Designing a minibinder for a ribosomal subunit interface protein

The target is a ribosomal subunit interface protein from Candidatus Peregrinibacteria, or possibly one domain of it. The site runs along a helix bearing both greasy and charged side chains, and extends onto a neighboring strand and loops.

Target sequence: MLSGTTSPATLPMNIQHFEKGLQYSDRQLMQIARKLGKLATYCKRVKDESSAIRVEAEQRSTKKERDSMKVTVTVELPGKTLRAESRRPNPVEGVDRCIEKLEPQIKRYKEMRMPRQKRTSRSRS

The 93-residue starting binder: DVFEKIATMSESQRYALLKNFAKWLKEQGLAGFLNEKQGDGVSRAEIFYEALTVVAENPDVRSFAIEVLKRMAKRVGMSMEEFEKLVDEALAQ

Structure prediction before any mutation:
Amino acid sequence: MLSGTTSPATLPMNIQHFEKGLQYSDRQLMQIARKLGKLATYCKRVKDESSAIRVEAEQRSTKKERDSMKVTVTVELPGKTLRAESRRPNPVEGVDRCIEKLEPQIKRYKEMRMPRQKRTSRSRS
Amino acid sequence: DVFEKIATMSESQRYALLKNFAKWLKEQGLAGFLNEKQGDGVSRAEIFYEALTVVAENPDVRSFAIEVLKRMAKRVGMSMEEFEKLVDEALAQ
């Protein structure tokens, strides 16, 4: 009954609740959920027991309009904490931008933990 | 527990649960709740069904869908016991 014999197939990600006095609509919450699920496809370590994803959104009064929503996504992984920040008119776009910024950080995290692989050591742009 | 039951539902059972919820709402005088649009023309009914689908098919972010379902129940004054009865009825279909 405690633990042990249930939860057979997949473990959920440890995602901490949104706070900050913001009122996400139910639609926004579902959209954010689906977008955060992409992080697990990039790196399975986000599902470790010690791992967590924290999403913070804050309505700011400077610059109003287009940059009024500051979103920070923090991904706590074994041995590393990754973080991205964005400013967008709404939290869904803010999360999207943060995930885009996290993607290369996650790739670097995975490469640092792999045996020496040399095929993609550098990109020129 | 009740959300583990939802995780086992087929598409037809999820539709049955949506219909059961709509019927319950009508009995409470809240028939319009599910028809309300939530930005971009998406109704609460569509969001409710999407949340059921996430609970069933996307365990990585299931907790968000569970929170949405709990918020909807709370807004309309439905207890988790009442919600579970609707879930059990949908599973029986």
């Amino acid at each position: 009954m405690l633990s042990g014999t249930t939860s057979p197939a997949t473990l959920p990600m440890n995602i901490q609740h949104f706070e900050k006095g913001l009122q996400y609509s139910d639609r926004q919450l579902m959209q954010i959920a689906r977008k955060l699920g992409k992080l697990a496809t990039y790196c399975k370590r986000v599902k470790d027991e010690s791992s967590a994803i924290r999403v913070e959104a804050e309505q700011r009064s400077t610059k109003k309009e287009r940059d009024s929503m500051k979103v920070t996504v923090t991904v706590e992984l074994p041995g590393k904490t990754l973080r991205a920040e964005s400013r967008r008119p709404n939290p869904v776009e803010g999360v999207d931008r943060c995930i885009e910024k996290l993607e290369p950080q996650i790739k670097r995290y995975k490469e640092m933990r792999m045996p020496r692989q040399k095929r993609t050591s550098r990109s020129r742009s | 527990d009740v959300f583990e039951k939802i995780a086992t539902m087929s598409e037809s059972q999820r539709y049955a649960l949506l219909k059961n919820f709509a019927k319950w709402l009508k009995e409470q005088g809240l028939a319009g709740f599910l028809n309300e649009k939530q930005g971009d023309g998406v109704s609460r009914a569509e969001i409710f069904y999407e949340a059921l689908t996430v609970v069933a098919e996307n365990p990585d972010v299931r907790s968000f869908a569970i929170e949405v379902l709990k918020r909807m129940a709370k807004r309309v004054g439905m207890s988790m016991e009442e919600f579970e009865k609707l879930v059990d009825e949908a599973l029986a279909q």

All structures and binding changes here come from computer prediction, and none is measured. Each mutant is made from and compared with the parent sequence, meaning the best design so far. Swaps are always in the binder.

1. The swaps are Asp40 to Trp, Pro59 to His and Val68 to Met. Asp40 forms a salt bridge with target Arg27, Pro59 grazes target Thr10 and Pro12, and Val68 rests on target Asp26, Leu29 and Met30. Taken as a whole, this mutant is predicted to bind far less tightly. The model cannot place it reliably. A lost charge pair or crowding at position 68 could be responsible.

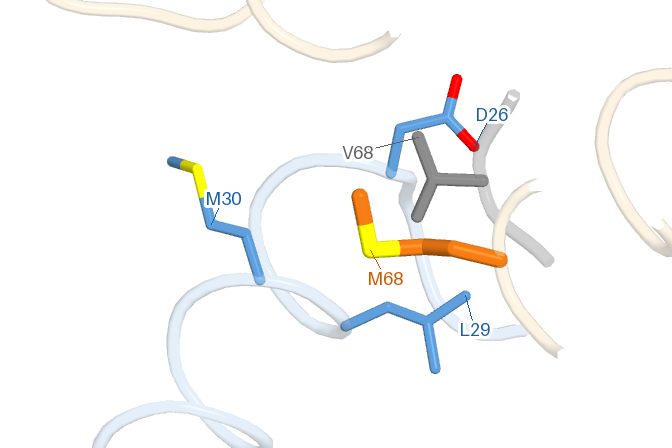
Val68 to Met near target Asp26, Leu29 and Met30, with the old side chain gray, the new one orange and target residues blue. Here and below, any dashes link polar atoms that lie close in one sampled model; the text follows the consensus of the predictions, so the two can differ.

2. Next is Pro59 to Trp, at the loop position that skims target Thr10 and Pro12. My read of the prediction is no real difference in affinity, so the parent sequence stays. The indole lies against target Arg34, but this peripheral contact apparently adds little.

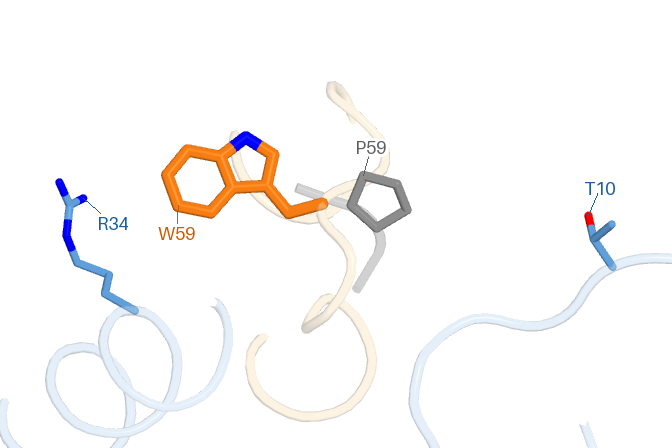
Pro59 to Trp, with target Thr10 and Arg34.

3. This mutant combines Glu4 to Met, Gly39 to Lys and Glu50 to Arg. Glu4 brushes target Thr6, Gly39 has no steady partner, and Glu50 lies on target Met30 while pairing with Arg34. The swaps yield a binder expected to grip less firmly, and no dependable pose emerges. I suspect repulsion between Arg50 and target Arg34, though the other swaps may contribute.

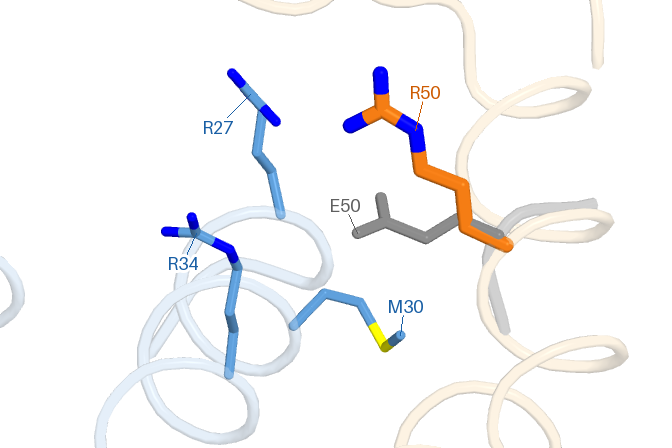
Glu50 to Arg, with target Arg27, Met30 and Arg34.

4. Glu67 to Arg reverses a charge on helix 4, where the glutamate only grazes target His17 and Leu29. On its own, this swap is predicted to tighten binding greatly, and the mutant becomes the parent sequence. Arg67 lies along target Leu29 and forms a salt bridge with Glu19, while binder Arg71 gains one with target Asp26. The long, positive side chain probably helps by reaching an acid that was unused.

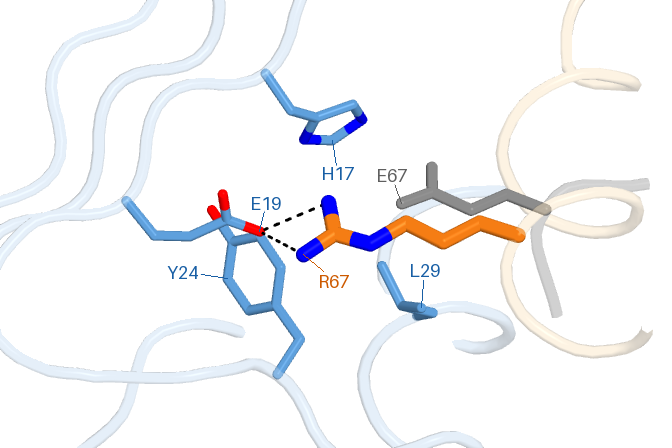
Glu67 to Arg, with target His17, Glu19, Tyr24 and Leu29.

5. Gln38 to Glu adds a charge to a loop residue in faint contact with target Arg27. I read the prediction as essentially unchanged affinity, and the swap is not kept. Glu38 settles against Arg27 without forming a salt bridge, which may be why it gains nothing here.

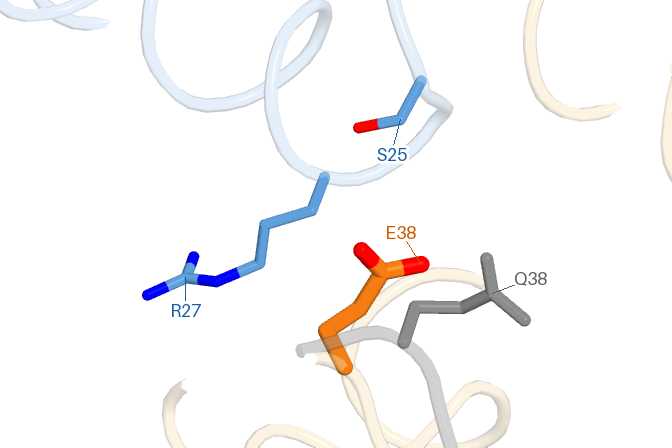
Gln38 to Glu, with target Ser25 and Arg27.

6. Here we have Glu50 to Met, Phe64 to Ile and Arg71 to Pro. Glu50 pairs with target Arg34; Phe64 covers target Ile15, His17, Leu29, Ile32, Ala33 and Leu36; Arg71 binds target Asp26 and the Tyr24 backbone. The result is a far weaker predicted grip, with no trustworthy pose. Charge pairs disappear, the hydrophobic anchor shrinks and proline probably disrupts helix 4, so I cannot blame any one swap.

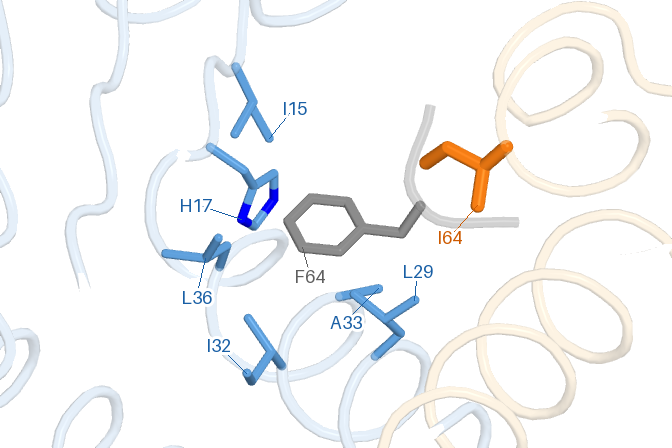
Phe64 to Ile, overlaid on the parent's pose, with target Ile15, His17, Leu29, Ile32, Ala33 and Leu36.

7. The swaps are Gln38 to Thr, Ala51 to Asp and Phe64 to Val. Gln38 brushes target Arg27, Ala51 sits against target Met30, and Phe64 fills the patch between strand and helix. Together they are predicted to weaken binding sharply, and the docking becomes uncertain. A carboxylate pressed against methionine is a plausible cause, as is a valine too short for the patch.

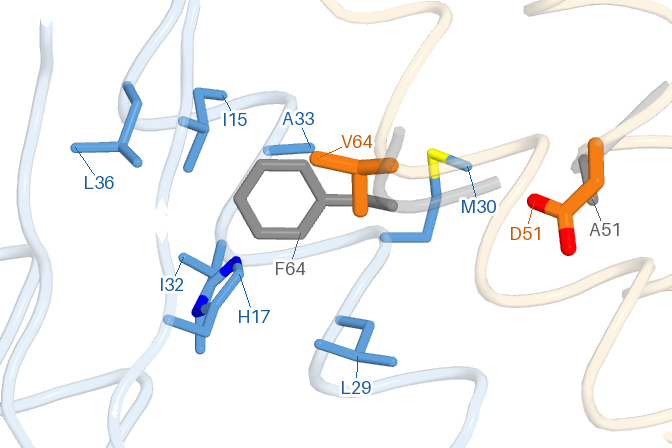
Phe64 to Val and Ala51 to Asp, with target Ile15, Leu29, Met30, Ala33 and Leu36.

8. Arg67 to His replaces the side chain that pairs with target Glu19 and lies along Leu29. My read is a predicted loss in affinity. Histidine makes no salt bridge and hardly reaches Leu29. Being shorter and mostly neutral, it probably cannot do either of arginine's jobs.

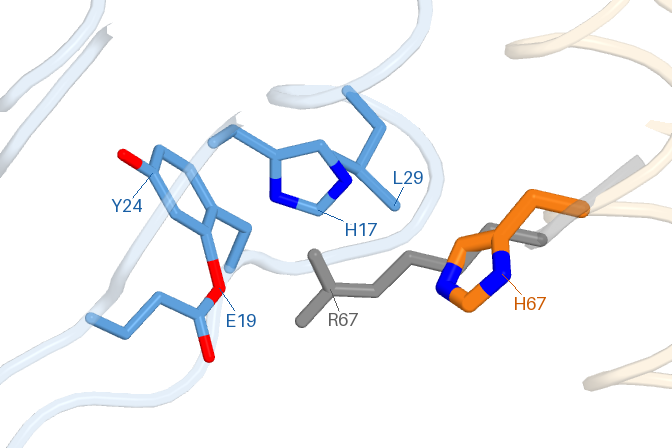
Arg67 to His, with target His17, Glu19, Tyr24 and Leu29.

9. Ala51 to Leu enlarges a helix 3 residue that touches target Met30. This yields a binder modelled to grip far less firmly, with no reliable pose. Leucine suits methionine chemically, so the likely trouble is space: there seems to be room for little more than a methyl group.

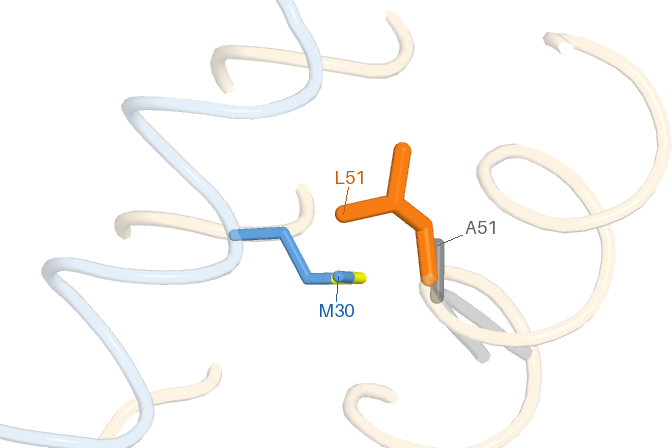
Ala51 to Leu, with target Met30.

10. This mutant has Gln38 to Glu, Val42 to Thr and Ser63 to Gln. Gln38 grazes target Arg27, Val42 leans on it, and Ser63 has no consistent contact. As a set, the swaps are predicted to bind more tightly, and all three enter the parent sequence. Glu38 hydrogen-bonds to target Ser25, Thr42 stays against Arg27, and Gln63 hydrogen-bonds to the backbone of target Ile15. Since Glu38 alone was neutral, the gain probably needs one or both of the other swaps.

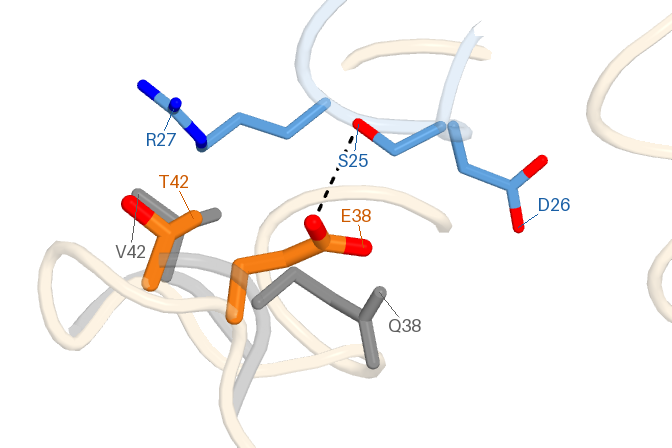
Gln38 to Glu and Val42 to Thr, with target Ser25, Asp26 and Arg27.

11. Asp60 to Gly removes a side chain that pairs with target Lys47, at a position hydrogen-bonded to the backbone of target Met13. I read this as a drop in computed affinity. Glycine merely skims target Pro12, Met13 and Ile15. Losing those polar links probably frees this edge of the interface, and glycine may also loosen the loop.

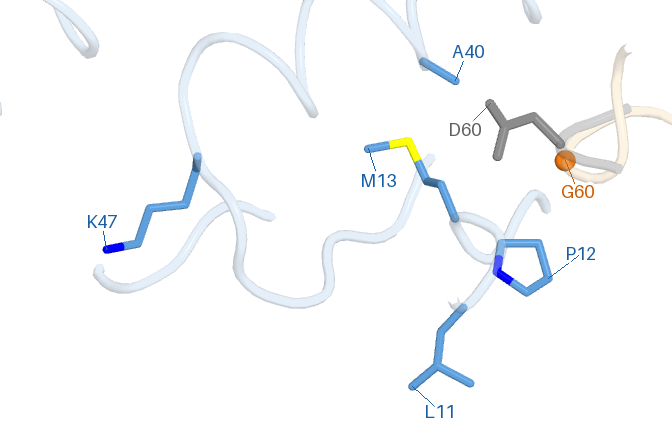
Asp60 to Gly, with target Pro12, Met13, Ala40 and Lys47.

12. Now come Glu50 to Leu, Ala51 to Glu and Pro59 to Ile. Glu50 and Ala51 both touch target Met30, Glu50 also pairs with Arg34, and Pro59 lies lightly by target Thr10 and Pro12. The mutant is expected to grip much less firmly and has no convincing pose. That fits the earlier results at positions 50 and 51, though it isolates neither.

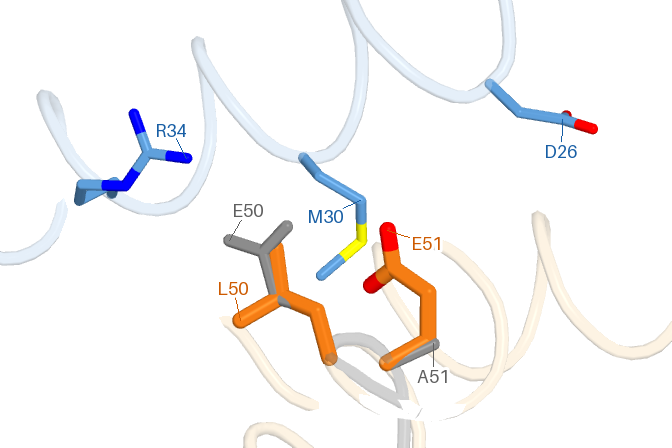
Glu50 to Leu and Ala51 to Glu, overlaid on the parent's pose, with target Asp26, Met30 and Arg34.

13. The swaps are Asp60 to Glu, Arg67 to Leu and Val68 to Ile. Asp60 holds target Met13 and Lys47, Arg67 pairs with target Glu19, and Val68 rests on target Asp26, Leu29 and Met30. Taken together, they are predicted to bind far less tightly. Glu60 touches target Ala40 and Lys47 but loses the salt bridge and the Met13 hydrogen bond, and Leu67 keeps only Leu29. Ile68 retains valine's partners, yet binder Ala51 and Ala65 leave Met30, and Gln63 loses its hydrogen bond. Lost polar links and extra bulk may both matter.

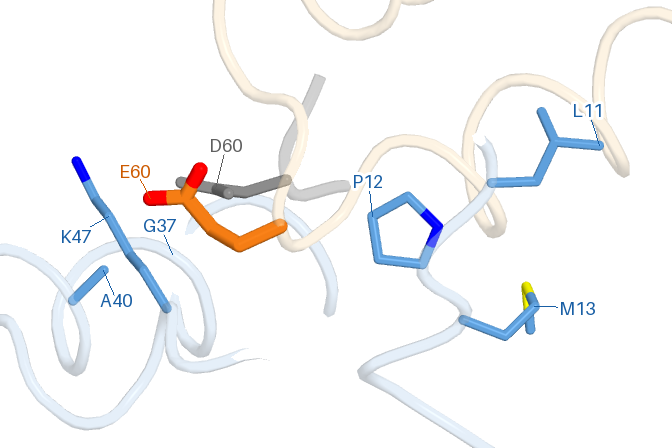
Asp60 to Glu, with target Met13, Gly37, Ala40 and Lys47.

14. Phe64 to Tyr adds a hydroxyl to the ring now lying on target Ile15, His17, Ala33 and Leu36. My read is a large predicted loss in affinity. The pose shifts, Tyr64 keeps only Ile15 and Ala33, and binder Glu38 lets go of target Ser25 and Arg27. The largely greasy patch probably cannot accommodate a longer, polar-tipped ring.

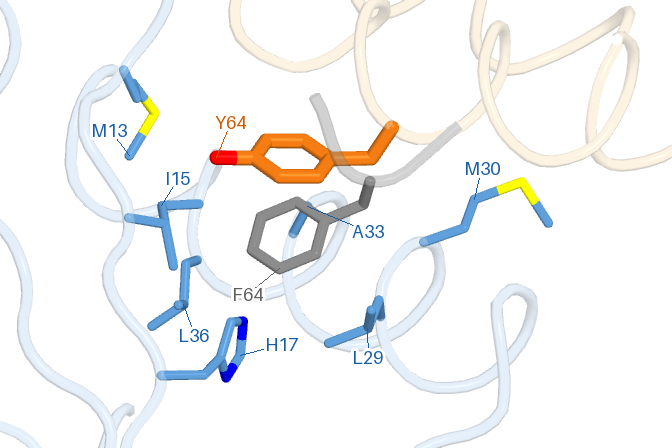
Phe64 to Tyr, with target Ile15, His17, Ala33 and Leu36.

15. This mutant carries Thr8 to Ser, Phe64 to Leu and Arg67 to Glu. Thr8 has no steady target contact, Phe64 occupies the greasy patch, and Arg67 pairs with target Glu19. The swaps yield a binder predicted to grip more firmly, and it becomes the parent sequence. Ser8 stays clear, Leu64 sits on target Ile15 and Ala33, and Glu67 hydrogen-bonds to target His17 while touching Leu29. Binder Asp60 now makes a backbone-to-backbone hydrogen bond with target Met13, and Gln63 leans on Ile15. Perhaps the smaller leucine lets the binder settle against the strand, giving glutamate a role it lacked at the start, but no single swap can be credited.

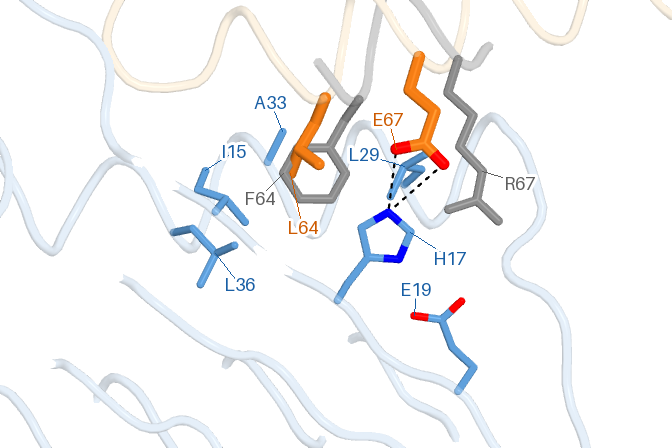
Phe64 to Leu and Arg67 to Glu, with target Ile15, His17, Glu19, Leu29 and Ala33.

16. Glu38 to Gln neutralizes a residue that now hydrogen-bonds to target Ser25 and the Arg27 backbone. Taken alone, this mutant is predicted to bind far less tightly. Gln38 still touches Arg27 but loses those bonds, and binder Arg71 trades target Asp26 for Glu19. The carboxylate, dispensable in mutant 5, seems in this background to pin the binder at the start of the target helix.

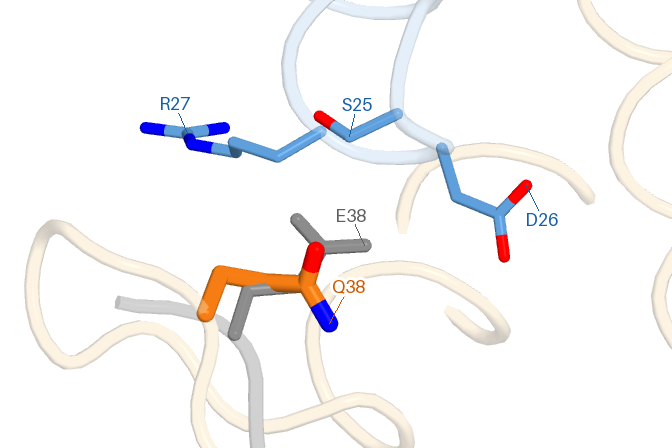
Glu38 to Gln, with target Ser25, Asp26 and Arg27.

The best design is mutant 15, with far stronger predicted binding than the start and a confidently modelled interface. Its net swaps are Thr8 to Ser, Gln38 to Glu, Val42 to Thr, Ser63 to Gln and Phe64 to Leu.

Final sequence: DVFEKIASMSESQRYALLKNFAKWLKEQGLAGFLNEKEGDGTSRAEIFYEALTVVAENPDVRQLAIEVLKRMAKRVGMSMEEFEKLVDEALAQ

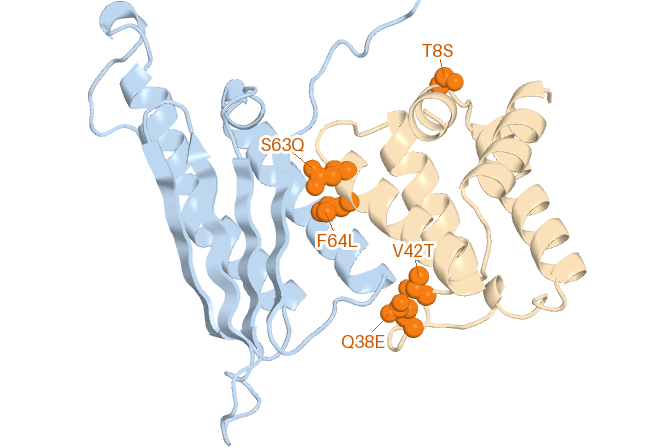
The final complex, with the target pale blue, the binder pale orange and side chains that differ from the start as orange spheres.

The predictions favor a compact nonpolar center. Binder Ala51, Val54, Ala65 and Val68 surround target Met30, while Val61 and Leu64 cover target Ile15 and Ala33. Position 64 takes leucine or phenylalanine.

Around that center, they favor matched polar partners: binder Glu38, Asp40 and Thr42 around target Ser25 and Arg27, Glu50 for target Arg27 and Arg34, and Arg71 and Arg75 for target Asp26. Asp60 serves target Met13 and Lys47, and Gln63 reaches the Ile15 backbone. Position 67 depends on context, with arginine pairing with target Glu19 alongside Phe64, and glutamate bonding to target His17 alongside Leu64.

The clearest things to avoid are bulk at 51, tyrosine at 64, glycine at 60, histidine at 67 and removing the charge at 38 once its hydrogen bonds have formed. Replacing Glu50 or enlarging Val68 also looks unfavorable, though these were tried only alongside other swaps.